# Mutating a minibinder against an archaeal HTH domain protein

The target was an HTH cro/C1-type domain-containing protein from Candidatus Hadarchaeia.

Target sequence: MKPLCEIVSGQVLPTIRAMVVKDLIKRYELSQVEVAKKLGITQPAVSQYISALRGKGGLEKKLMKVVGKEIRDLSDDVASGRLSQAEVIKRYCAICSLMKKKGIFRVFQSA

Starting binder sequence: SVEDEMFNYLLEAALYLQESFDEKDEKLFKKFLKLLMKKGGAEEFVKEFKAFKKENGGELSAKKVRKFLKKMIKILKSQ

The predicted pose of the binder on its target:
Amino acid sequence: MKPLCEIVSGQVLPTIRAMVVKDLIKRYELSQVEVAKKLGITQPAVSQYISALRGKGGLEKKLMKVVGKEIRDLSDDVASGRLSQAEVIKRYCAICSLMKKKGIFRVFQSA
Amino acid sequence: SVEDEMFNYLLEAALYLQESFDEKDEKLFKKFLKLLMKKGGAEEFVKEFKAFKKENGGELSAKKVRKFLKKMIKILKSQ
């Protein structure tokens, strides 16, 4: 059995980041370079997040149900250009902490 | 609680390391996490991460997190 922090950091967080990347490209029509700048990540990483999401449709659907609003709100704030990299990371951490507090991760641990 | 703080700081560290999809950073994080769980070093990690953030004025990066994790591995091994 893997610890919760390993599951979250290895599977859940990359998927949430990919969902934000996808949202910025689709809703705000940002280029990959613009997304990279606003998120404080490299352009190759943006491309990898887009590719990685293709194999995670089931997890994406689950995350949309439980934290979809928080993900869209983060995308909106990132698109506005008002968030530093540190603030974006804080927002990702806040989403994961909310999920942990609601007990959502327990299902993933008890497999 | 210290466990909640550890969870949040581990996520923060992971997020900075995931900035470029670097396989070496993934291996480093997994090595650190395994050692942290083995040693029961939650209190030490939380204390050191708070100091690390304060020393850097809240401006972290993948590079700074790598150095911090390598330092923490040495500290945990010495216990």

Every structure and binding effect described here was predicted by computation, not measured.

## E19S and F21A

The first mutant changed two binder loop residues. E19 had only grazed the target, while F21 had rested against the target's A45, Q48 and Y49.

Binding-wise, the mutant was predicted to be improved, and it became the current lead. S19 met the target's I41 and hydrogen-bonded with T42 through the backbone, while A21 kept contact with A45. Smaller side chains may have let the two backbones approach, though neither mutation was tested alone.

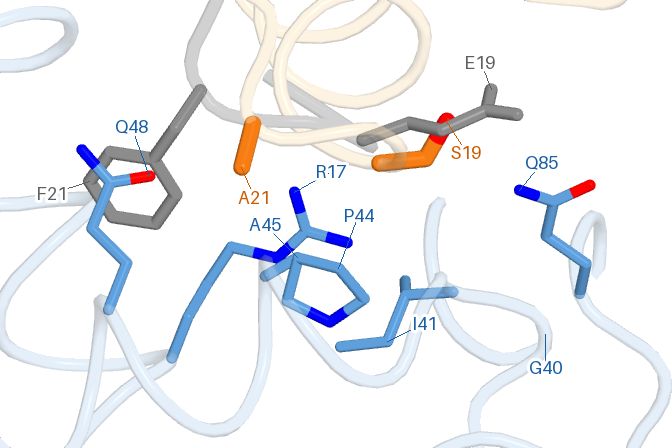
E19S and F21A near target I41, A45 and Q48, with old side chains gray, new ones orange and target residues blue. Throughout, dashed lines are the polar contacts of just the one model drawn; the discussion ignores those that don't recur across predictions.

## F7L, L15I and M37Q

In the binder's first helix, F7 had touched target L4, C5, V8 and K100, and L15 had touched L13, R17, I89 and Y92. M37, in the second helix, had covered target P3 and C5.

There was reason to expect much weaker binding than with the current lead. The mutant could not be placed reliably on the target. Reshaping two broadly engaged hydrophobic residues while making a third polar probably cost too much packing.

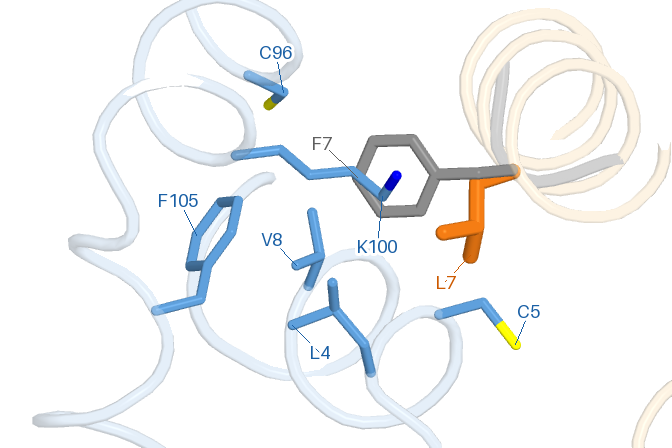
F7L, laid onto the earlier design's pose, beside target L4, C5, V8 and K100.

## N8H, L10R and M37A

Binder N8 had hydrogen-bonded to target S97, L10 had lain against C5, and M37 against P3 and C5.

The mutant's predicted affinity decreased. H8 only brushed S97, R10 still reached C5, and A37 had no lasting contact. Binder F7 also slipped off target C5 and V8, and L33 off E6, suggesting that the fit had loosened beyond the mutated sites.

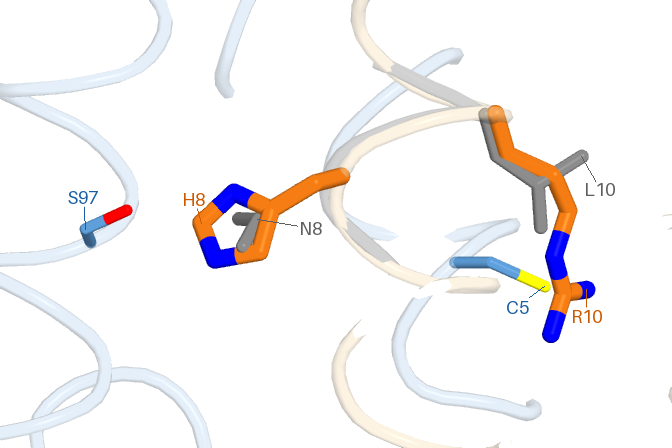
N8H and L10R with target C5 and S97.

## L10H, L11Y and M37L

Binder L10 and M37 had shared the target's C5, with M37 also reaching P3, while L11 had touched V8 and C96.

In binding terms, the mutant was predicted to be impaired. Yet H10 hydrogen-bonded to the backbone of target C5, and Y11 spread to L13, Y92 and C93, bonding to the Y92 backbone. L37 met P3 and E6, while binder F7 traded C5 for F105. These contacts did not explain the decline, though burying polar groups can cost more than their hydrogen bonds repay.

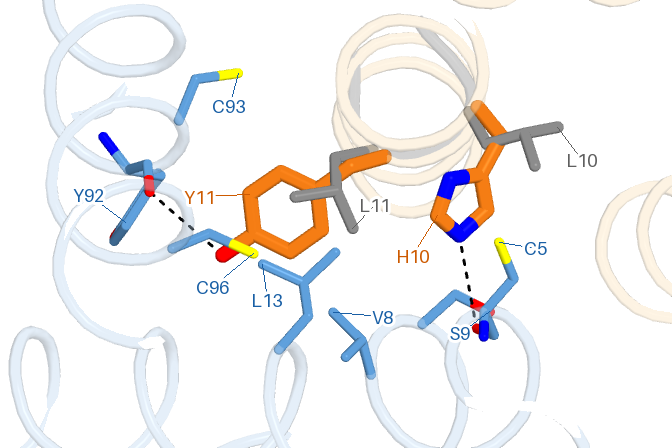
L11Y and L10H among target C5, V8, L13, Y92 and C96.

## L10Q, L11Y and L15S

These three binder leucines had formed a hydrophobic stripe, L10 against target C5, L11 against V8 and C96, and L15 against L13, R17, I89 and Y92.

Much weaker binding was to be expected, and no dependable model of the complex emerged. Each replacement added a polar group, and serine probably left much of the space filled by L15 empty.

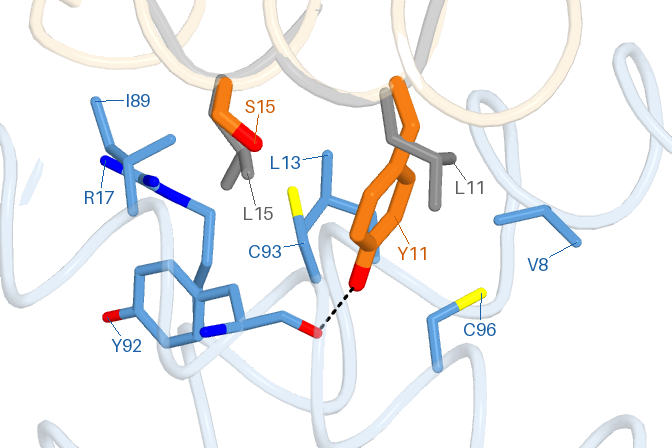
L11Y and L15S with target V8, L13, R17, I89 and Y92.

## F7Y, E12D and A21S

Binder F7 had occupied the patch around target L4, C5 and V8. E12 had skimmed I89 and C93, and A21 had touched A45.

Predicted affinity fell sharply, and the binding position became uncertain. The tyrosine hydroxyl may have been hard to accommodate in a largely nonpolar site, but the other mutations could also have contributed.

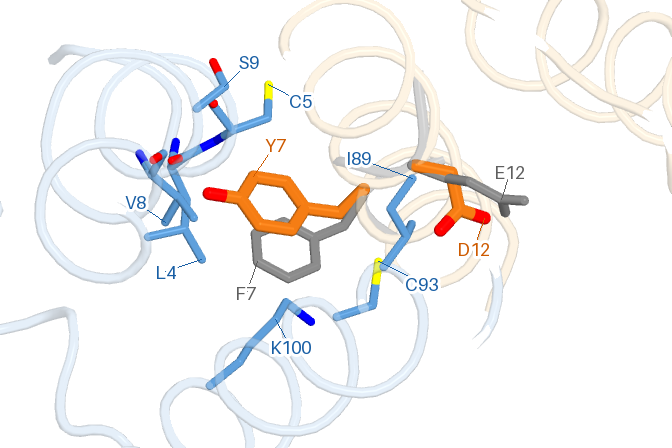
F7Y and E12D, laid onto the earlier design's pose, near target L4, V8, I89 and C93.

## D4E and Y16N

Binder D4 had formed a salt bridge with target K100, and Y16 had leaned against Q85 and I89.

Binding-wise, the mutant was predicted to be severely impaired, with no trustworthy placement. D4E preserved the charge, whereas Y16N exchanged a broad ring for a short amide, so lost cover over I89 seemed the likelier cause.

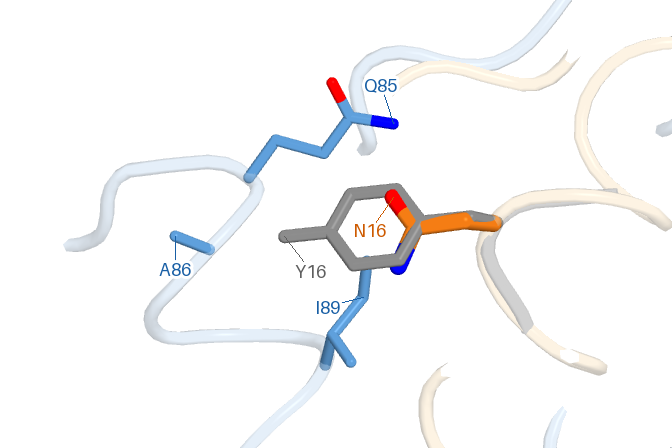
Y16N beside target Q85, A86 and I89.

## L10V

This single mutation shortened binder L10, which had touched the target's C5.

There was reason to expect stronger binding, and the mutant became the current lead. V10 kept the C5 contact, and the distant binder residue A21 gained one with target P44. A more compact hydrophobic side chain may have let the helix settle better.

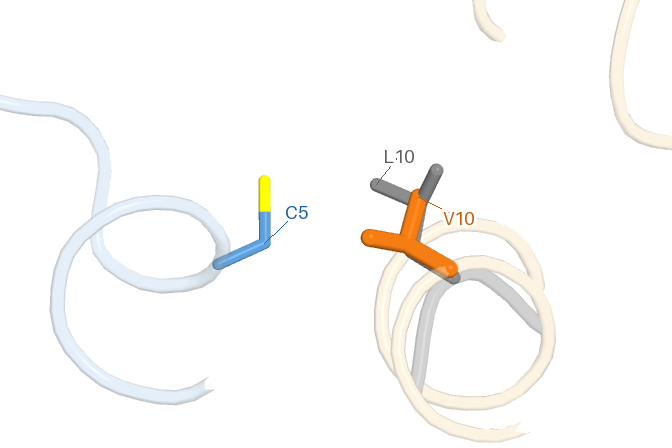
L10V next to target C5.

## L11I

Binder L11, which now touched target V8, S9 and C96, was replaced by its isomer.

Predicted affinity was roughly maintained, and the current lead was kept. I11 met the same residues, although binder A21 lost target P44. The site apparently tolerated either branching pattern in an aliphatic side chain of this size.

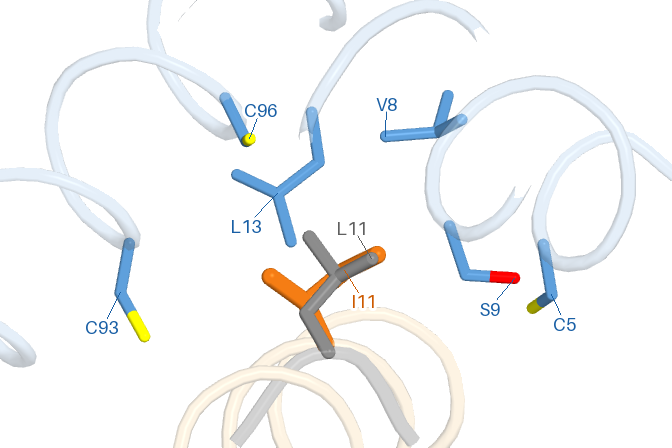
L11I with target V8, S9 and C96.

## F7I

Binder F7 had spanned the target's L4, C5, V8 and K100.

For binding, the mutant was predicted to be far poorer than the current lead. I7 reached only C5, and the neighboring N8 lost its hydrogen bond to target S97. With no other mutation present, this suggested that hydrophobicity alone was insufficient and that the site needed the ring's reach and flat shape.

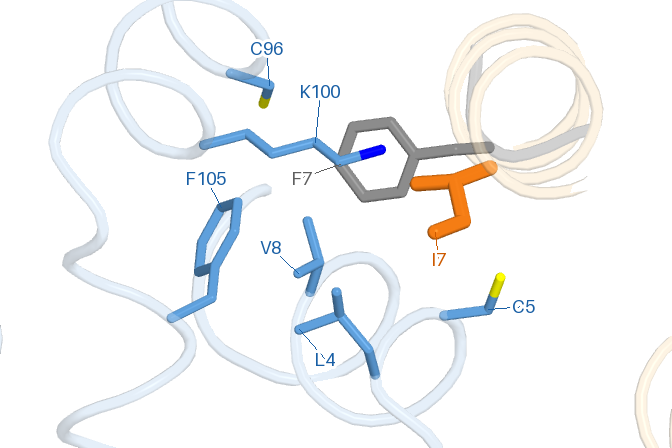
F7I among target L4, C5, V8 and K100.

## N8L, L11I and S20E

Binder N8 had hydrogen-bonded to target S97, L11 had touched V8, S9 and C96, and the loop residue S20 had lightly brushed T42 and A45.

Stronger binding was expected, and this mutant took over as the current lead. L8 rested against S97, I11 kept V8 and S9, and E20 settled against T42. Since L11I alone had been about neutral, the gain probably came from added packing at position 8, position 20 or both.

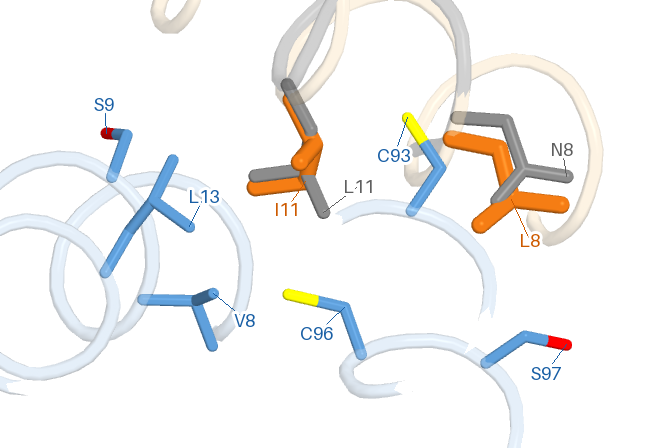
L11I and N8L with target V8, S9, C96 and S97.

## Q18E, E20D and L33K

Binder Q18 had hydrogen-bonded to the backbone of target S9 and, through its own backbone, to Y49. E20 had touched T42, and L33, in the second helix, had covered C5 and E6.

The mutant's modelled affinity decreased. E18 formed a salt bridge with target R17 and hydrogen bonds to C5 and Y49, but gave up S9. The shorter D20 left T42, and K33 shifted to F108. The new charge pair apparently did not compensate for the displaced contacts.

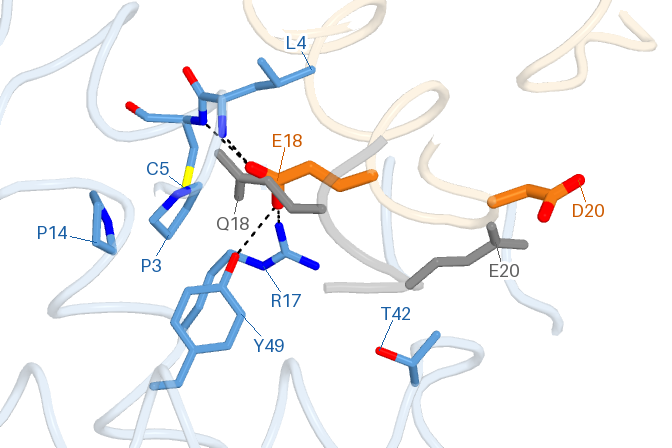
Q18E and E20D near target C5, R17, T42 and Y49.

## D4N, E23P and A62V

Binder D4 had paired with the target's K100. Neither E23 in the second helix nor A62 in the fourth had made lasting target contact.

Binding-wise, the mutant was predicted to be improved, making it the current lead. N4 hydrogen-bonded to K100, P23 stayed clear of the target, and V62 grazed Q85. Elsewhere, binder E12 met target C93, S19 bonded to Q85, and the E20 backbone bonded to T42. Proline may have stiffened the end of the binding loop, but no mutation could be credited individually.

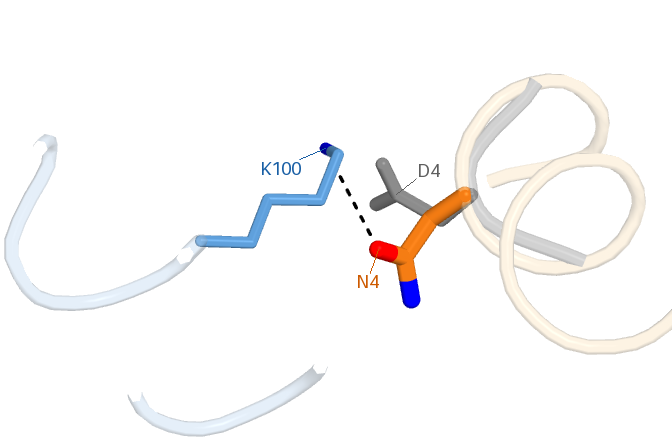
D4N beside target K100.

## M6F, Y16L and L33V

Binder M6 had scarcely reached target C5, Y16 had covered Q85 and I89, and L33 had covered C5 and E6.

There was reason to expect far weaker binding. F6 engaged C5, but L16 kept only I89 and V33 only E6. Binder F7, I11 and E12 also lost target C5, C96 and C93, respectively. The smaller side chains, or crowding by F6, may have unseated the first helix.

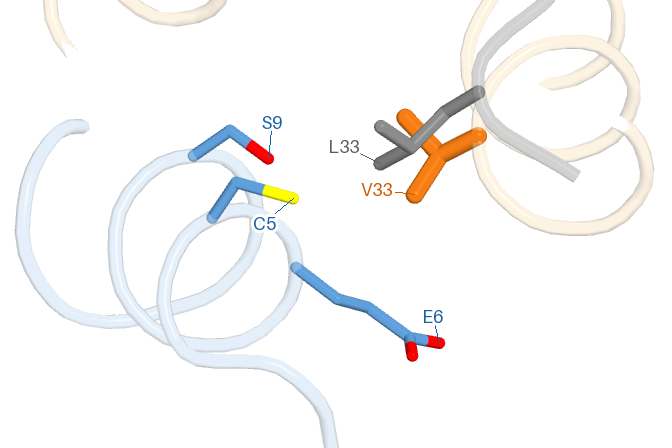
L33V with target C5, E6 and S9.

## F7L, E12F and F29Y

Binder F7 by now touched target C96 and F105 as well as L4, C5, V8 and K100. E12 had lain against C93, and F29, in the second helix, against S9.

Predicted affinity dropped steeply, and the complex could not be modelled with confidence. Losing the ring at position 7 was a plausible cause, given F7I, although added bulk at 12 or 29 may also have interfered.

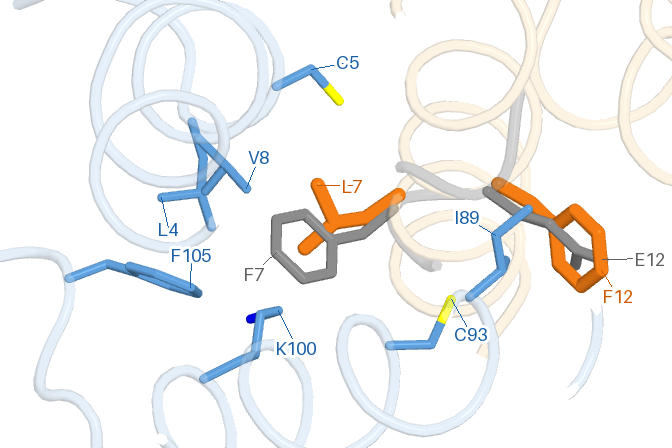
F7L and E12F near target L4, V8, C93 and F105.

## V10A and L15T

Binder V10 had touched target C5, while L15 had nestled among L13, R17, I89 and Y92.

In binding terms, the mutant was predicted to be impaired. A10 hardly reached C5. T15 kept I89 and a backbone hydrogen bond to R17 but lost L13 and Y92, and binder Y16 left Q85. Both replacements were probably too small, so the benefit of trimming position 10 may have ended at valine.

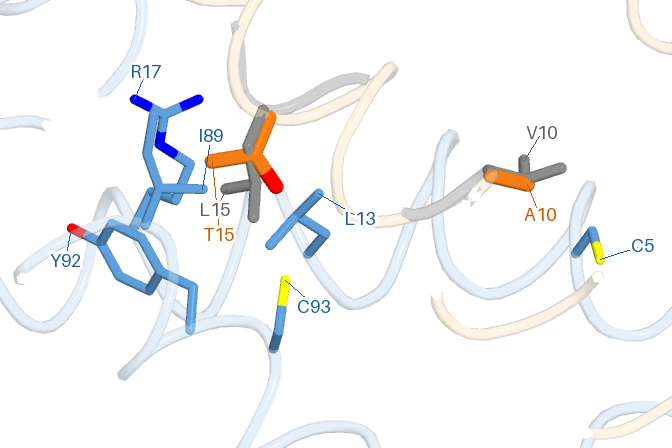
L15T and V10A with target C5, L13, R17, I89 and Y92.

## I11L and Y16L

Binder I11 had met target V8, S9 and C96, and Y16 had met Q85 and I89.

Much weaker binding was expected. L11 kept those neighbors and added L13, but L16 lost Q85. Binder F7, L8 and E12 also parted from target F105, S97 and C93, respectively. Because leucine and isoleucine had earlier been about equivalent at position 11, removing the tyrosine was the likelier cause.

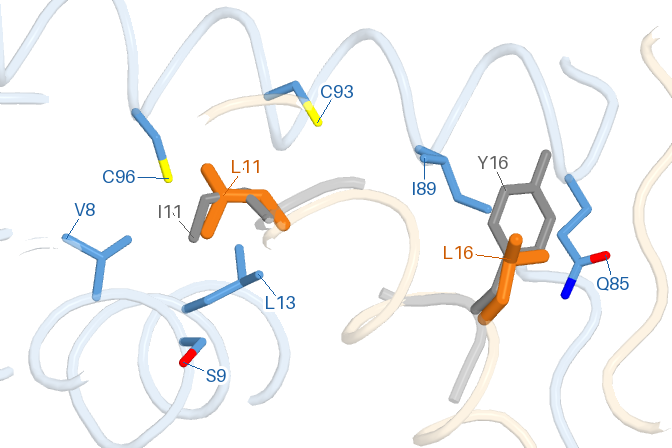
I11L and Y16L with target V8, L13, Q85, I89 and C96.

## M6F, I11K and L15M

Binder M6 had lain at the fringe of target C5, I11 against V8, S9 and C96, and L15 against L13, R17, I89 and Y92.

The mutant's predicted affinity decreased greatly, and no reliable binding arrangement was found. Lysine would have brought a charge into a mostly nonpolar site, a likely penalty that could not be separated from the other two mutations.

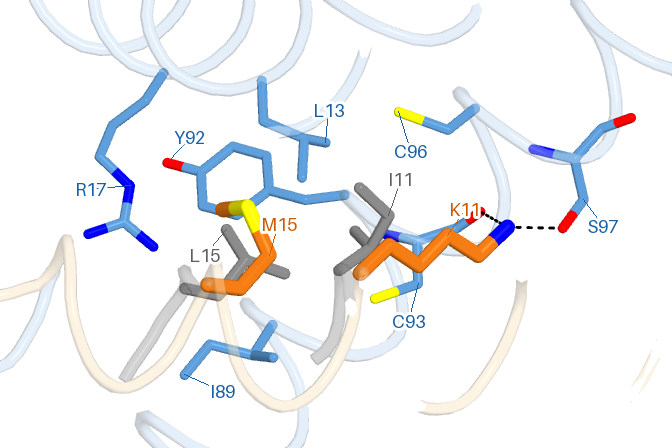
L15M and I11K among target L13, R17, Y92 and C96.

## The resulting design

The best design overall was the D4N, E23P and A62V mutant, which also carried forward E19S, F21A, L10V, N8L, L11I and S20E. It was predicted to bind far better than the starting binder, with a confidently modelled interface.

Final binder sequence: SVENEMFLYVIEAALYLQSEADPKDEKLFKKFLKLLMKKGGAEEFVKEFKAFKKENGGELSVKKVRKFLKKMIKILKSQ

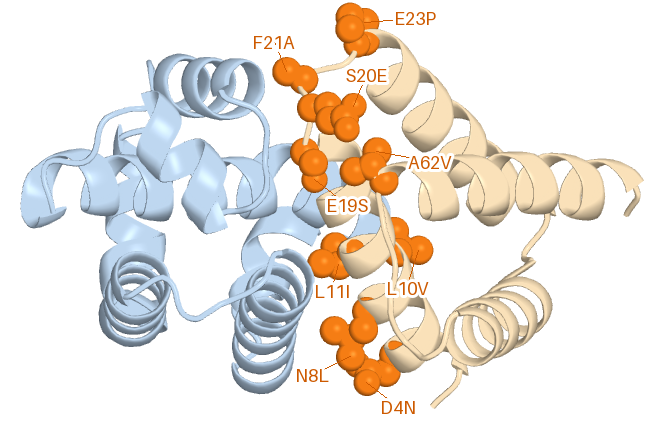
The final complex, with the target pale blue, the binder pale orange and side chains that differ from the start as orange spheres.

## What the predictions favored

The predictions favored a hydrophobic face on the binder's first helix. Phenylalanine suited position 7, against target L4, C5, V8, C96, K100 and F105. Compact valine suited position 10 beside C5, and either isoleucine or leucine suited position 11 beside V8 and C96. Leucine at 15, among target L13, R17, I89 and Y92, and tyrosine at 16, over Q85 and I89, were also preferred. Every mutant that replaced either fared worse, though always with other mutations present.

Around this core, the favored binder had an amide at 4 for target K100, leucine at 8 against S97, and glutamine at 18 for S9 and R17. Small residues at 19 and 21 flanked a glutamate in a loop that hydrogen-bonded to target T42. F29, L33 and M37 of the second helix covered the target's stretch from P3 to S9.

The predictions argued against removing the rings at binder positions 7 and 16, shrinking L15, or putting polar or charged groups at 10 and 11. An extra hydrogen bond or salt bridge was not enough when the surrounding fit was disturbed.